# Design review: a nanobody against UPF0122 protein LCABL_18170

The surface this nanobody covers on UPF0122 protein LCABL_18170, from Lacticaseibacillus casei, is mostly helical. Leucines, a proline and aromatic rings form a hydrophobic patch, with charged side chains nearby.

Target sequence: MEIEKNYRMNSLFEFYGPLLTDKQHAYLALYYGDDYSLGEIATEFNVSRQAVYDNIRRTEASLEEYEKKLHLFANYQAQNEAVDTLVSYARTHYPDDKALSTLLERVADQTAK

Starting nanobody: EVQLLESGGGEVQPGGSLRLSCAASGFTFGTLYMSWYRQAPGKQREWVSVITNEGNTVYAESVKGRFTISRDNAKNTLYLQMSSLRAEDTAVYYCAKTVLFGGKFRIYWGQGTLVTVKP

Here is the predicted structure of the unmutated complex.
């Protein structure tokens, strides 16, 4: 049995990790972060491969539900786009304003993090 | 200064109900997501529920259908209506302010209120 990895899940895991149980968090961290197989996780926690598979599938569904209702990832992407637009405008119209450039770099750094 | 003051905890029989309150101050309450967390003895703190500034709610699977989160923005107060309480719901319950900072979920905690469900 196999779960196709989804790069979107890495982002959702980063945003919604605080909403996961310790077990959910541990399984996803091993699976997506450390590239453990389902079998390796099952051995580590002394459970069946099916139990690991079921937990990860339910956790992924929960992450999508959280995003559908809370929009943290979508809002982050929209904020980054807005900051990029603002930076581009400032560089075009106020290229010699070092103070403005410094302030925008601070905003962009905090937003991207 | 951000302050979150929980109240309404106490002892209750299995199957009973309680309503927790959290009085918030020191920030613009109506624009933020608010959450409840709980910590049972000997366990790590776990998420219970979140409510958005627009009133959308999400619940942990263990409490879905039994707990209702709500907010009263005029009173800067967050609520958790708990029903069909079970022994495993025994925990200190924490009100939490949820802030998105640099794309990360940051949580500011109250002091907690104890809920004990008798065996």
């Amino acid at each position: 049995m196999e779960i196709e990895k989804n790069y979107r899940m890495n982002s959702l895991f980063e945003f919604y990790g605080p909403l996961l149980t310790d077990k959910q968090h541990a399984y996803l961290a091993l699976y997506y972060g450390d590239d453990y197989s389902l079998g390796e996780i099952a051995t580590e926690f002394n459970v069946s491969r099916q139990a690991v598979y079921d937990n990860i599938r339910r956790t992924e569904a929960s992450l999508e539900e959280y995003e559908k209702k809370l929009h943290l990832f979508a809002n982050y992407q929209a904020q980054n786009e807005a900051v990029d637009t603002l930076v581009s405008y400032a560089r075009t119209h106020y290229p010699d304003d070092k103070a403005l450039s410094t302030l925008l770099e601070r905003v962009a750094d905090q937003t991207a993090k | 200064e951000v302050q979150l003051l929980e109240s309404g905890g106490g002892e209750v029989q299995p199957g009973g109900s309680l309503r927790l309150s959290c009085a918030a101050s020191g920030f613009t309450f109506g624009t933020l997501y608010m959450s409840w967390y709980r910590q049972a003895p000997g366990k790590q703190r776990e998420w219970v529920s979140v409510i958005t500034n627009e009133g959308n709610t999400v619940y942990a699977e263990s409490v879905k259908g039994r707990f209702t989160i709500s907010r009263d923005n005029a009173k800067n107060t967050l609520y958790l209506q708990m029903s069909s309480l079970r022994a495993e719901d025994t925990a200190v319950y924490y009100c939490a302010k949820t802030v998105l900072f640099g794309g990360k979920f940051r949580i500011y905690w109250g002091q907690g209120t104890l809920v004990t469900v008798k065996p």

Every structure and every effect on binding below is computed, so each is a plausible guess that no measurement has checked. Residues are numbered sequentially along each chain, without an antibody numbering scheme.

At the start, binder Y33 in CDR1 and V50 and V58 in CDR2 gather around target L70. Framework W47 rests against target L19 and Y66. In CDR3, L100 meets target F15, and F105 covers target P18, L19 and L72. Each variant is made from the parent sequence, meaning the best design up to that point.

## V58->M and L100->R

In a word, the prediction for V58->M with L100->R is worse, and by a wide margin. In the parent sequence, V58 lies against target Y66, K69 and L70, and L100 against target F15. The variant cannot be placed reliably on the target, so its contacts offer no explanation and neither swap can be singled out. Both are dropped.

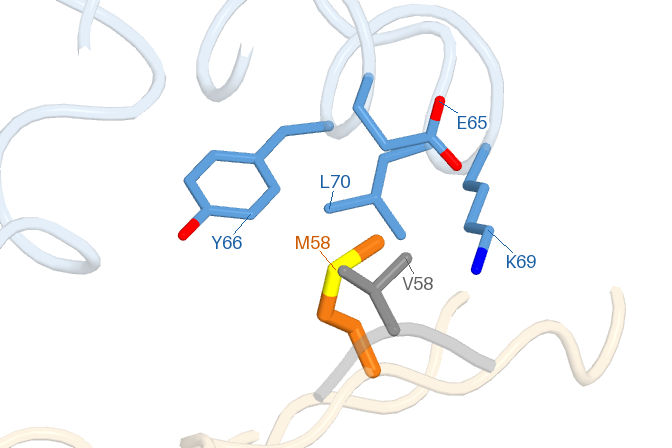
V58->M with target E65, Y66, K69 and L70, showing the old side chain in gray, the new one in orange and the target residues in blue. Throughout, dashed lines are the polar contacts of just the one model drawn; some don't hold up in repeat predictions, and the text doesn't count them.

## Y33->F, T98->S, K104->R and I107->D

Here is what Y33->F, T98->S, K104->R and I107->D do to this binder: they lower its predicted affinity. F33 lacks the hydroxyl with which Y33 can bond to the backbone of target L70. In the parent's CDR3, T98 has no lasting contact, while K104 and I107 only graze target K113 and P18, respectively. No dependable binding geometry emerges, leaving the cause open, and the parent sequence stays.

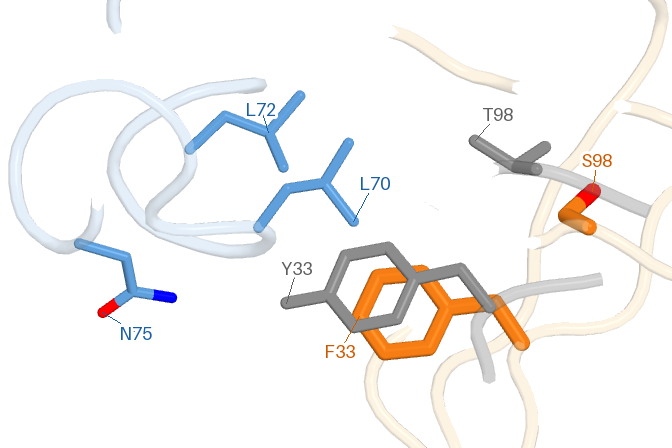
Y33->F and T98->S, with target L70, L72 and N75.

## Y33->F and F105->A

It seems from the prediction that the Y33->F, F105->A variant binds far less strongly than the parent sequence. Alanine removes the ring that covers target P18, L19 and L72, and F33 gives up the hydroxyl near target L70. Lost hydrophobic cover may matter in this arrangement, but the variant's position is too uncertain to confirm that. Neither swap is kept.

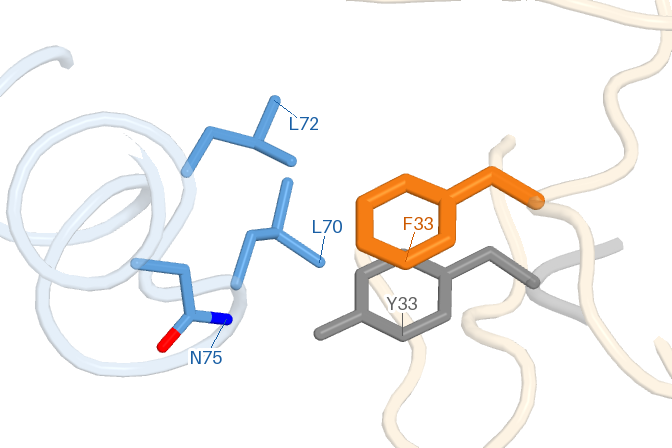
Y33->F beside target L70, L72 and N75.

## T57->I, V58->D, F105->R and I107->L

Under T57->I, V58->D, F105->R and I107->L, modelled affinity moves sharply downward. T57 and I107 are peripheral, brushing target K69 and P18, respectively, whereas V58 and F105 each lie against several target residues. Putting charges at both of these largely nonpolar contacts could be costly, since charged groups resist losing water. No trustworthy complex is available to check this, and the variant is set aside.

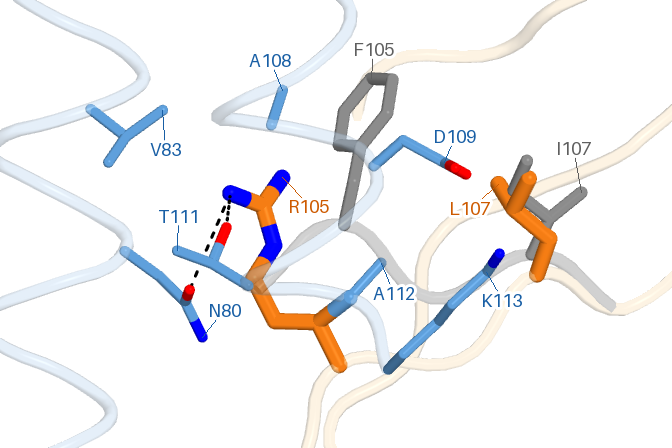
F105->R and I107->L, with the old binder overlaid on the new pose, near target N80, V83, A108, D109, T111, A112 and K113.

## Y33->F and T52->S

Built from the parent sequence, the Y33->F, T52->S variant is predicted to be the slightly stronger binder. F33 loses the hydrogen bond to the backbone of target L70 but now touches both L70 and L72. In CDR2, the smaller S52 keeps a faint contact with target L70 and leaves K69. Framework Y37 gains a hydrogen bond to the backbone of target P18. These gains may just outweigh the lost bond, though neither swap earns the credit alone. Both are carried forward.

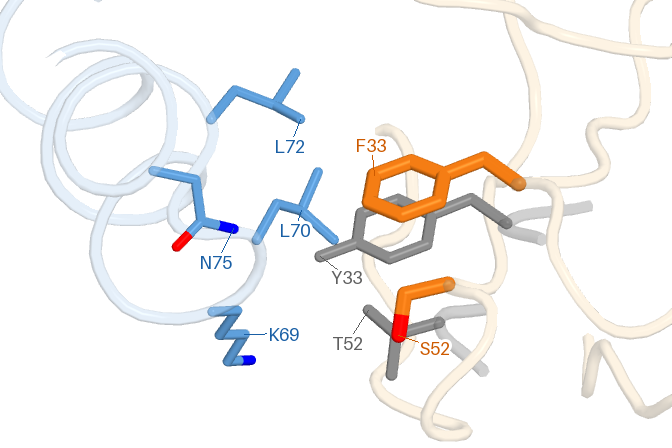
Y33->F and T52->S, with target K69, L70, L72 and N75.

## F33->Y

The model says F33->Y leaves the interface about as strong as before. The restored tyrosine bonds to the backbone of target L70 and still contacts L70 and L72. Binder G102 gains backbone hydrogen bonds with target T111 and K113, while the Y37 bond and the salt bridge from binder K64 to target E65 disappear. Either ring appears to serve here, and the parent sequence keeps F33.

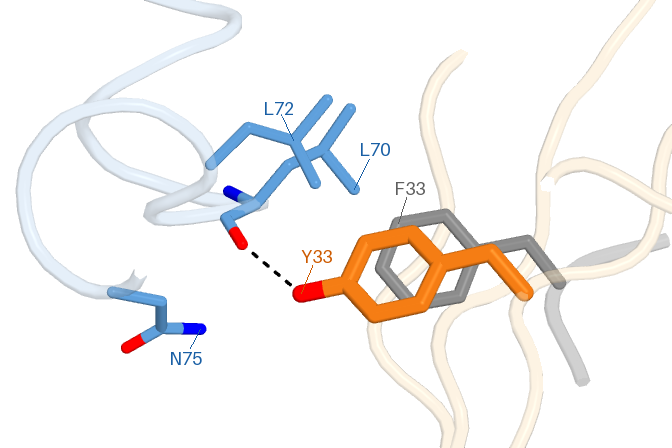
F33->Y beside target L70, L72 and N75.

## V50->R, S52->E, V58->F and F105->Y

Summed up briefly, the forecast for V50->R, S52->E, V58->F and F105->Y is much worse. Two charged side chains replace small ones next to target L70, and a bulky ring replaces the valine against target Y66, K69 and L70. The ring covering target F15, P18, L19 and L72 also acquires a hydroxyl. Crowding or buried charge is plausible, but the model finds no convincing placement. The parent sequence stands.

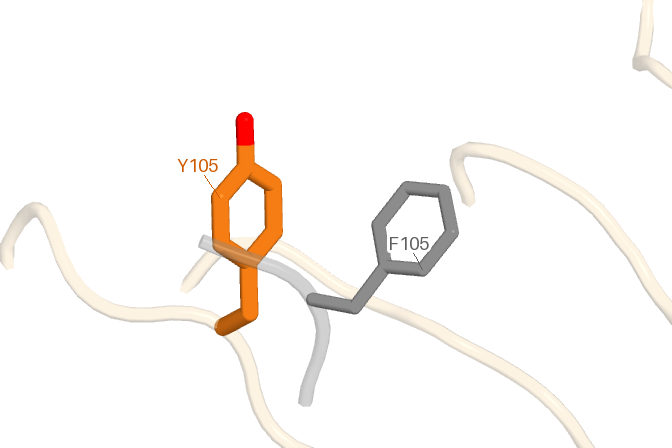
F105->Y, with the old binder overlaid on the new pose and no target residue close enough to draw.

## V58->M

Here is what V58->M does by itself: it lowers computed affinity. Methionine keeps valine's contacts with target Y66, K69 and L70 and adds E65, but the binder shifts. Binder F33 leaves target L70 and picks up P18 and L19, and binder L32 reaches target L72. Meanwhile, L100 loses target F15 and the K64 salt bridge breaks. In this setting, the longer side chain seems to move the binder at a net cost, and the swap is not kept.

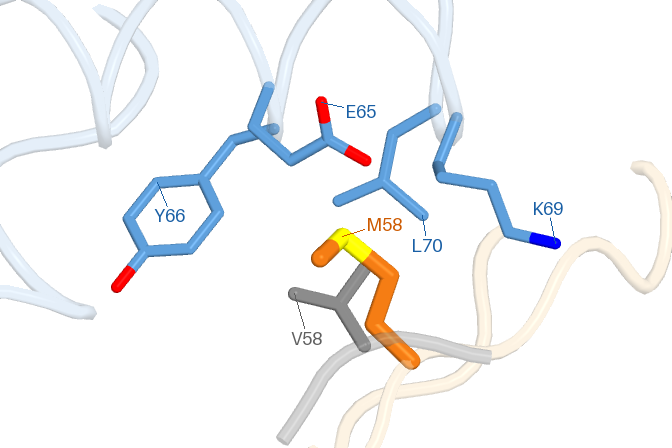
V58->M among target E65, Y66, K69 and L70.

## F29->Y, F33->Y, V58->M and L100->R

The variant with F29->Y, F33->Y, V58->M and L100->R appears, in the model, to bind more strongly than the parent sequence. The binder shifts, and Y33 bonds to the backbone of target F15 while lying against L19 and L72, where F33 meets L70 and L72. M58 retains target Y66, K69 and L70. R100 gives up leucine's contact with target L72, keeps F15 and adds a salt bridge to E14, which suits arginine's long stem and charged tip. Position 29 in CDR1 has no steady contact either way. Binder L32 now meets target F15, and W47 bonds to the backbone of target L19.

All four swaps are carried forward. This sequence differs from the first variant only by Y29 and S52, so the effect of the M58 and R100 pair apparently depends on residues that make little contact themselves.

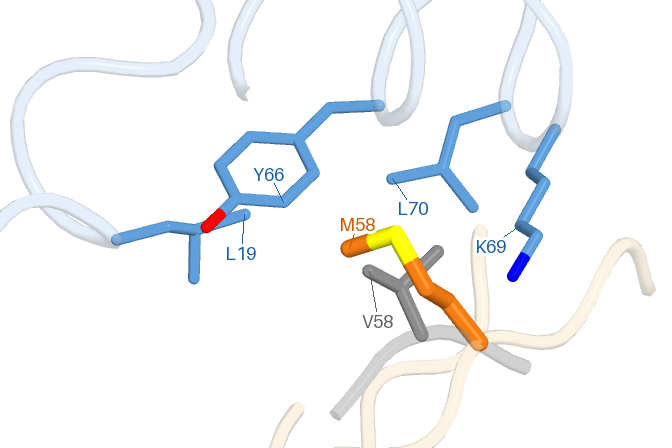
V58->M among target L19, Y66, K69 and L70.

## Y33->W, N56->D, T57->E and F105->L

Under Y33->W, N56->D, T57->E and F105->L, predicted affinity hardly moves. W33 trades the backbone hydrogen bond for broad contact with target F15, Y16, P18, L19 and L72. In CDR2, D56 loosens the contact with target L70, and E57 has no steady partner. L105 keeps target P18 and adds F15, while R100 loses its salt bridge. Added nonpolar contact may offset the lost polar bonds. The parent sequence is unchanged.

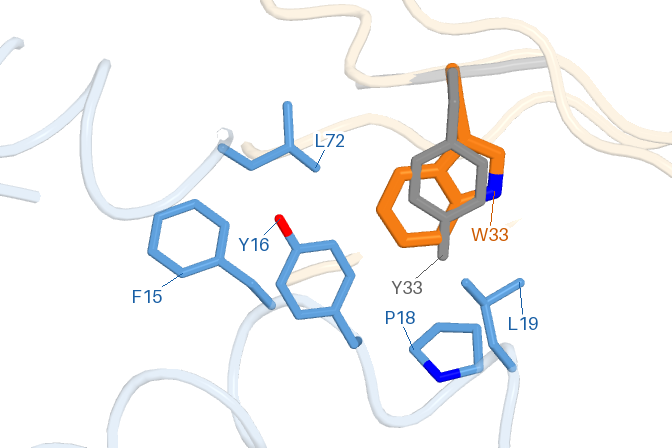
Y33->W with target F15, Y16, P18, L19 and L72.

## M58->L and F105->R

Made from the parent sequence, the M58->L, F105->R variant is expected to be neither stronger nor weaker. L58 meets target Y66, K69 and L70, just as methionine does. R105 stays against target P18 and adds hydrogen bonds to the backbone of F13 and E14. Elsewhere, binder E54 loses its bond to target N75 and Y33 leaves target L19, which may cancel the gain. Neither swap is adopted.

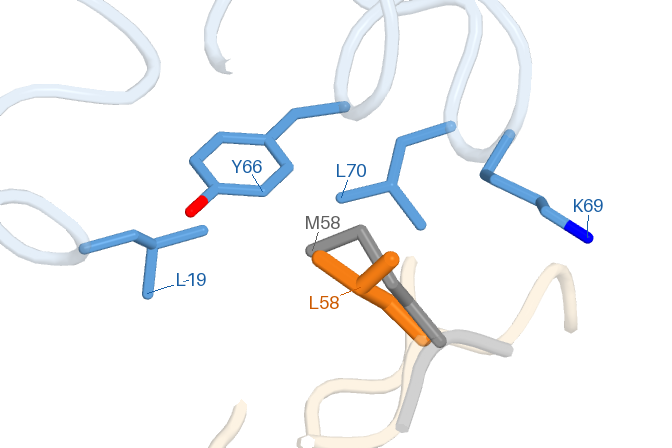
M58->L among target L19, Y66, K69 and L70.

## Y33->F, M58->L, R100->L and F105->P

The model says Y33->F, M58->L, R100->L and F105->P leave the strength of the interface roughly intact. F33 loses the bond to target F15 but holds L19 and L72, and L58 and P105 preserve the contacts of the residues they replace. L100 forfeits the salt bridge and only skims target F15. New contacts from binder L32 to target L72 and framework Q44 to target D22 may compensate. The parent sequence stays.

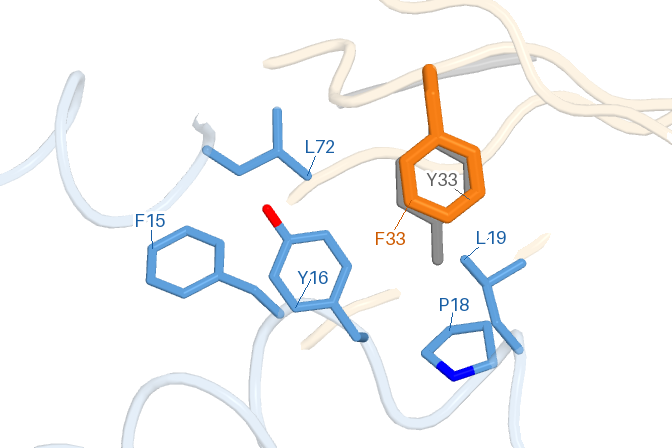
Y33->F with target F15, Y16, P18, L19 and L72.

## L32->K

If one word has to cover the prediction for L32->K, it is worse, and greatly so. This CDR1 leucine rests against target F15, whereas lysine leaves that ring and only brushes target L72 and K113. Binder Y33 also loses target L19, and M58 loses target L70. A charge here probably suits the hydrophobic patch poorly and unsettles other contacts. L32 is retained.

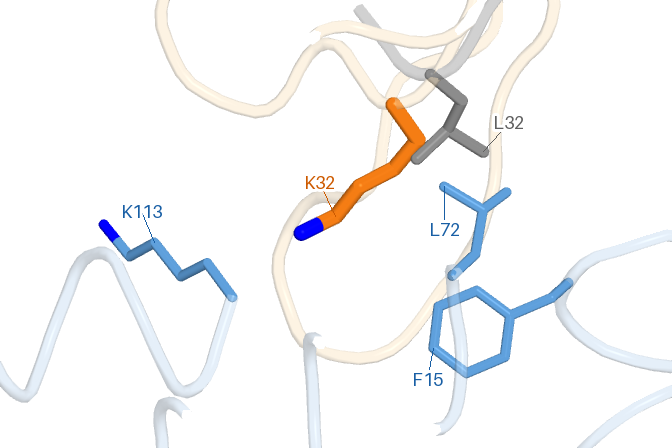
L32->K with target F15, L72 and K113.

## N56->A

Here is what N56->A does: it keeps modelled affinity about the same. Alanine touches target L70 as asparagine does, suggesting that the amide is dispensable. Binder W47 and E54 lose their hydrogen bonds to the target, while Y29, T98 and R100 gain contacts with target Q110, P18 and E14, respectively. The parent sequence keeps N56.

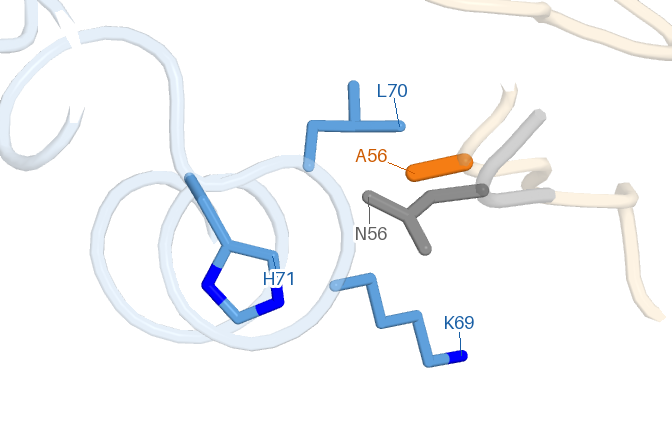
N56->A beside target K69, L70 and H71.

## F105->V

It seems that the F105->V variant, as computed, binds more strongly than the parent sequence. F105 lies against target P18, whereas V105 lies against target E14, and binder I107 also loses its contact with P18. A compact side chain may fit this edge of the site more easily, though the contacts alone do not explain the gain. The swap is carried forward.

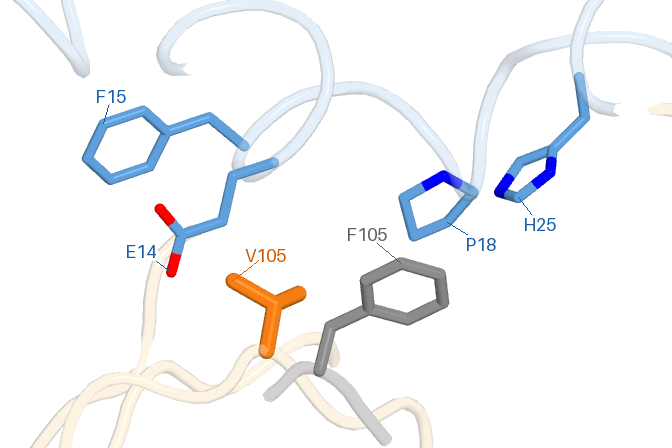
F105->V with target E14, F15, P18 and H25.

## M58->L

Under M58->L, expected affinity stays essentially level. Both side chains contact target Y66, K69 and L70, so they appear interchangeable in this pose. Changes elsewhere, including a hydrogen bond from binder Q44 to target D22, bring no clear benefit, and M58 remains.

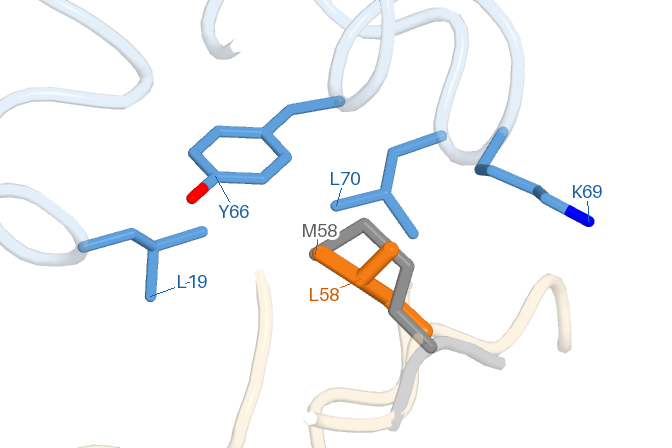
M58->L beside target L19, Y66, K69 and L70.

## The resulting design and what the target wants

The best design overall is the F105->V variant, which carries F29->Y, T52->S, V58->M, L100->R and F105->V relative to the start. It is predicted to bind far better than the starting nanobody, with moderate confidence in the modelled interface.

Final nanobody: EVQLLESGGGEVQPGGSLRLSCAASGFTYGTLYMSWYRQAPGKQREWVSVISNEGNTMYAESVKGRFTISRDNAKNTLYLQMSSLRAEDTAVYYCAKTVRFGGKVRIYWGQGTLVTVKP

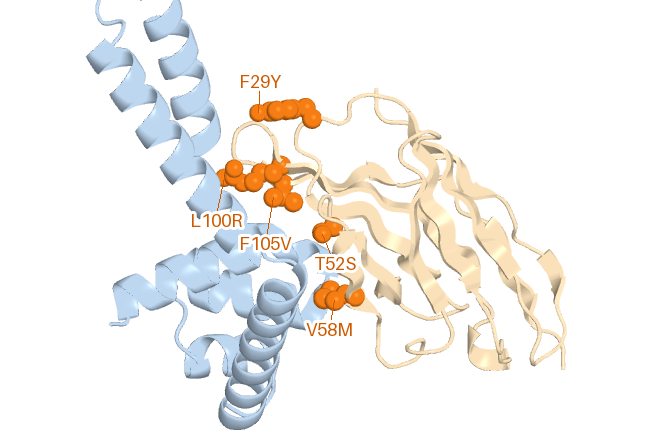
The whole final complex, with the target in pale blue, the binder in pale orange and side chains that differ from the start as orange spheres.

The predictions favor hydrophobic cover over target F15, L19, Y66, L70 and L72. On the binder, that means leucine at 32, an aromatic ring at 33, and methionine or leucine at 58 in the final pose, supported by W47 and V50. Binder Y33, Y37 and W47 add hydrogen bonds to the target backbone, although the last two positions are never varied.

At the edge, binder R100 pairs with target E14 and touches F15 and Y76, yet some variants without that salt bridge fare about as well. Position 56 tolerates alanine, and position 105 prefers valine to phenylalanine once the binder has shifted.

The predictions argue against lysine at 32 and, less firmly because other swaps accompany them, against charges at 50 and 58. They also discourage assuming that a swap at 58, 100 or 105 will behave the same way once the surrounding sequence or the pose changes.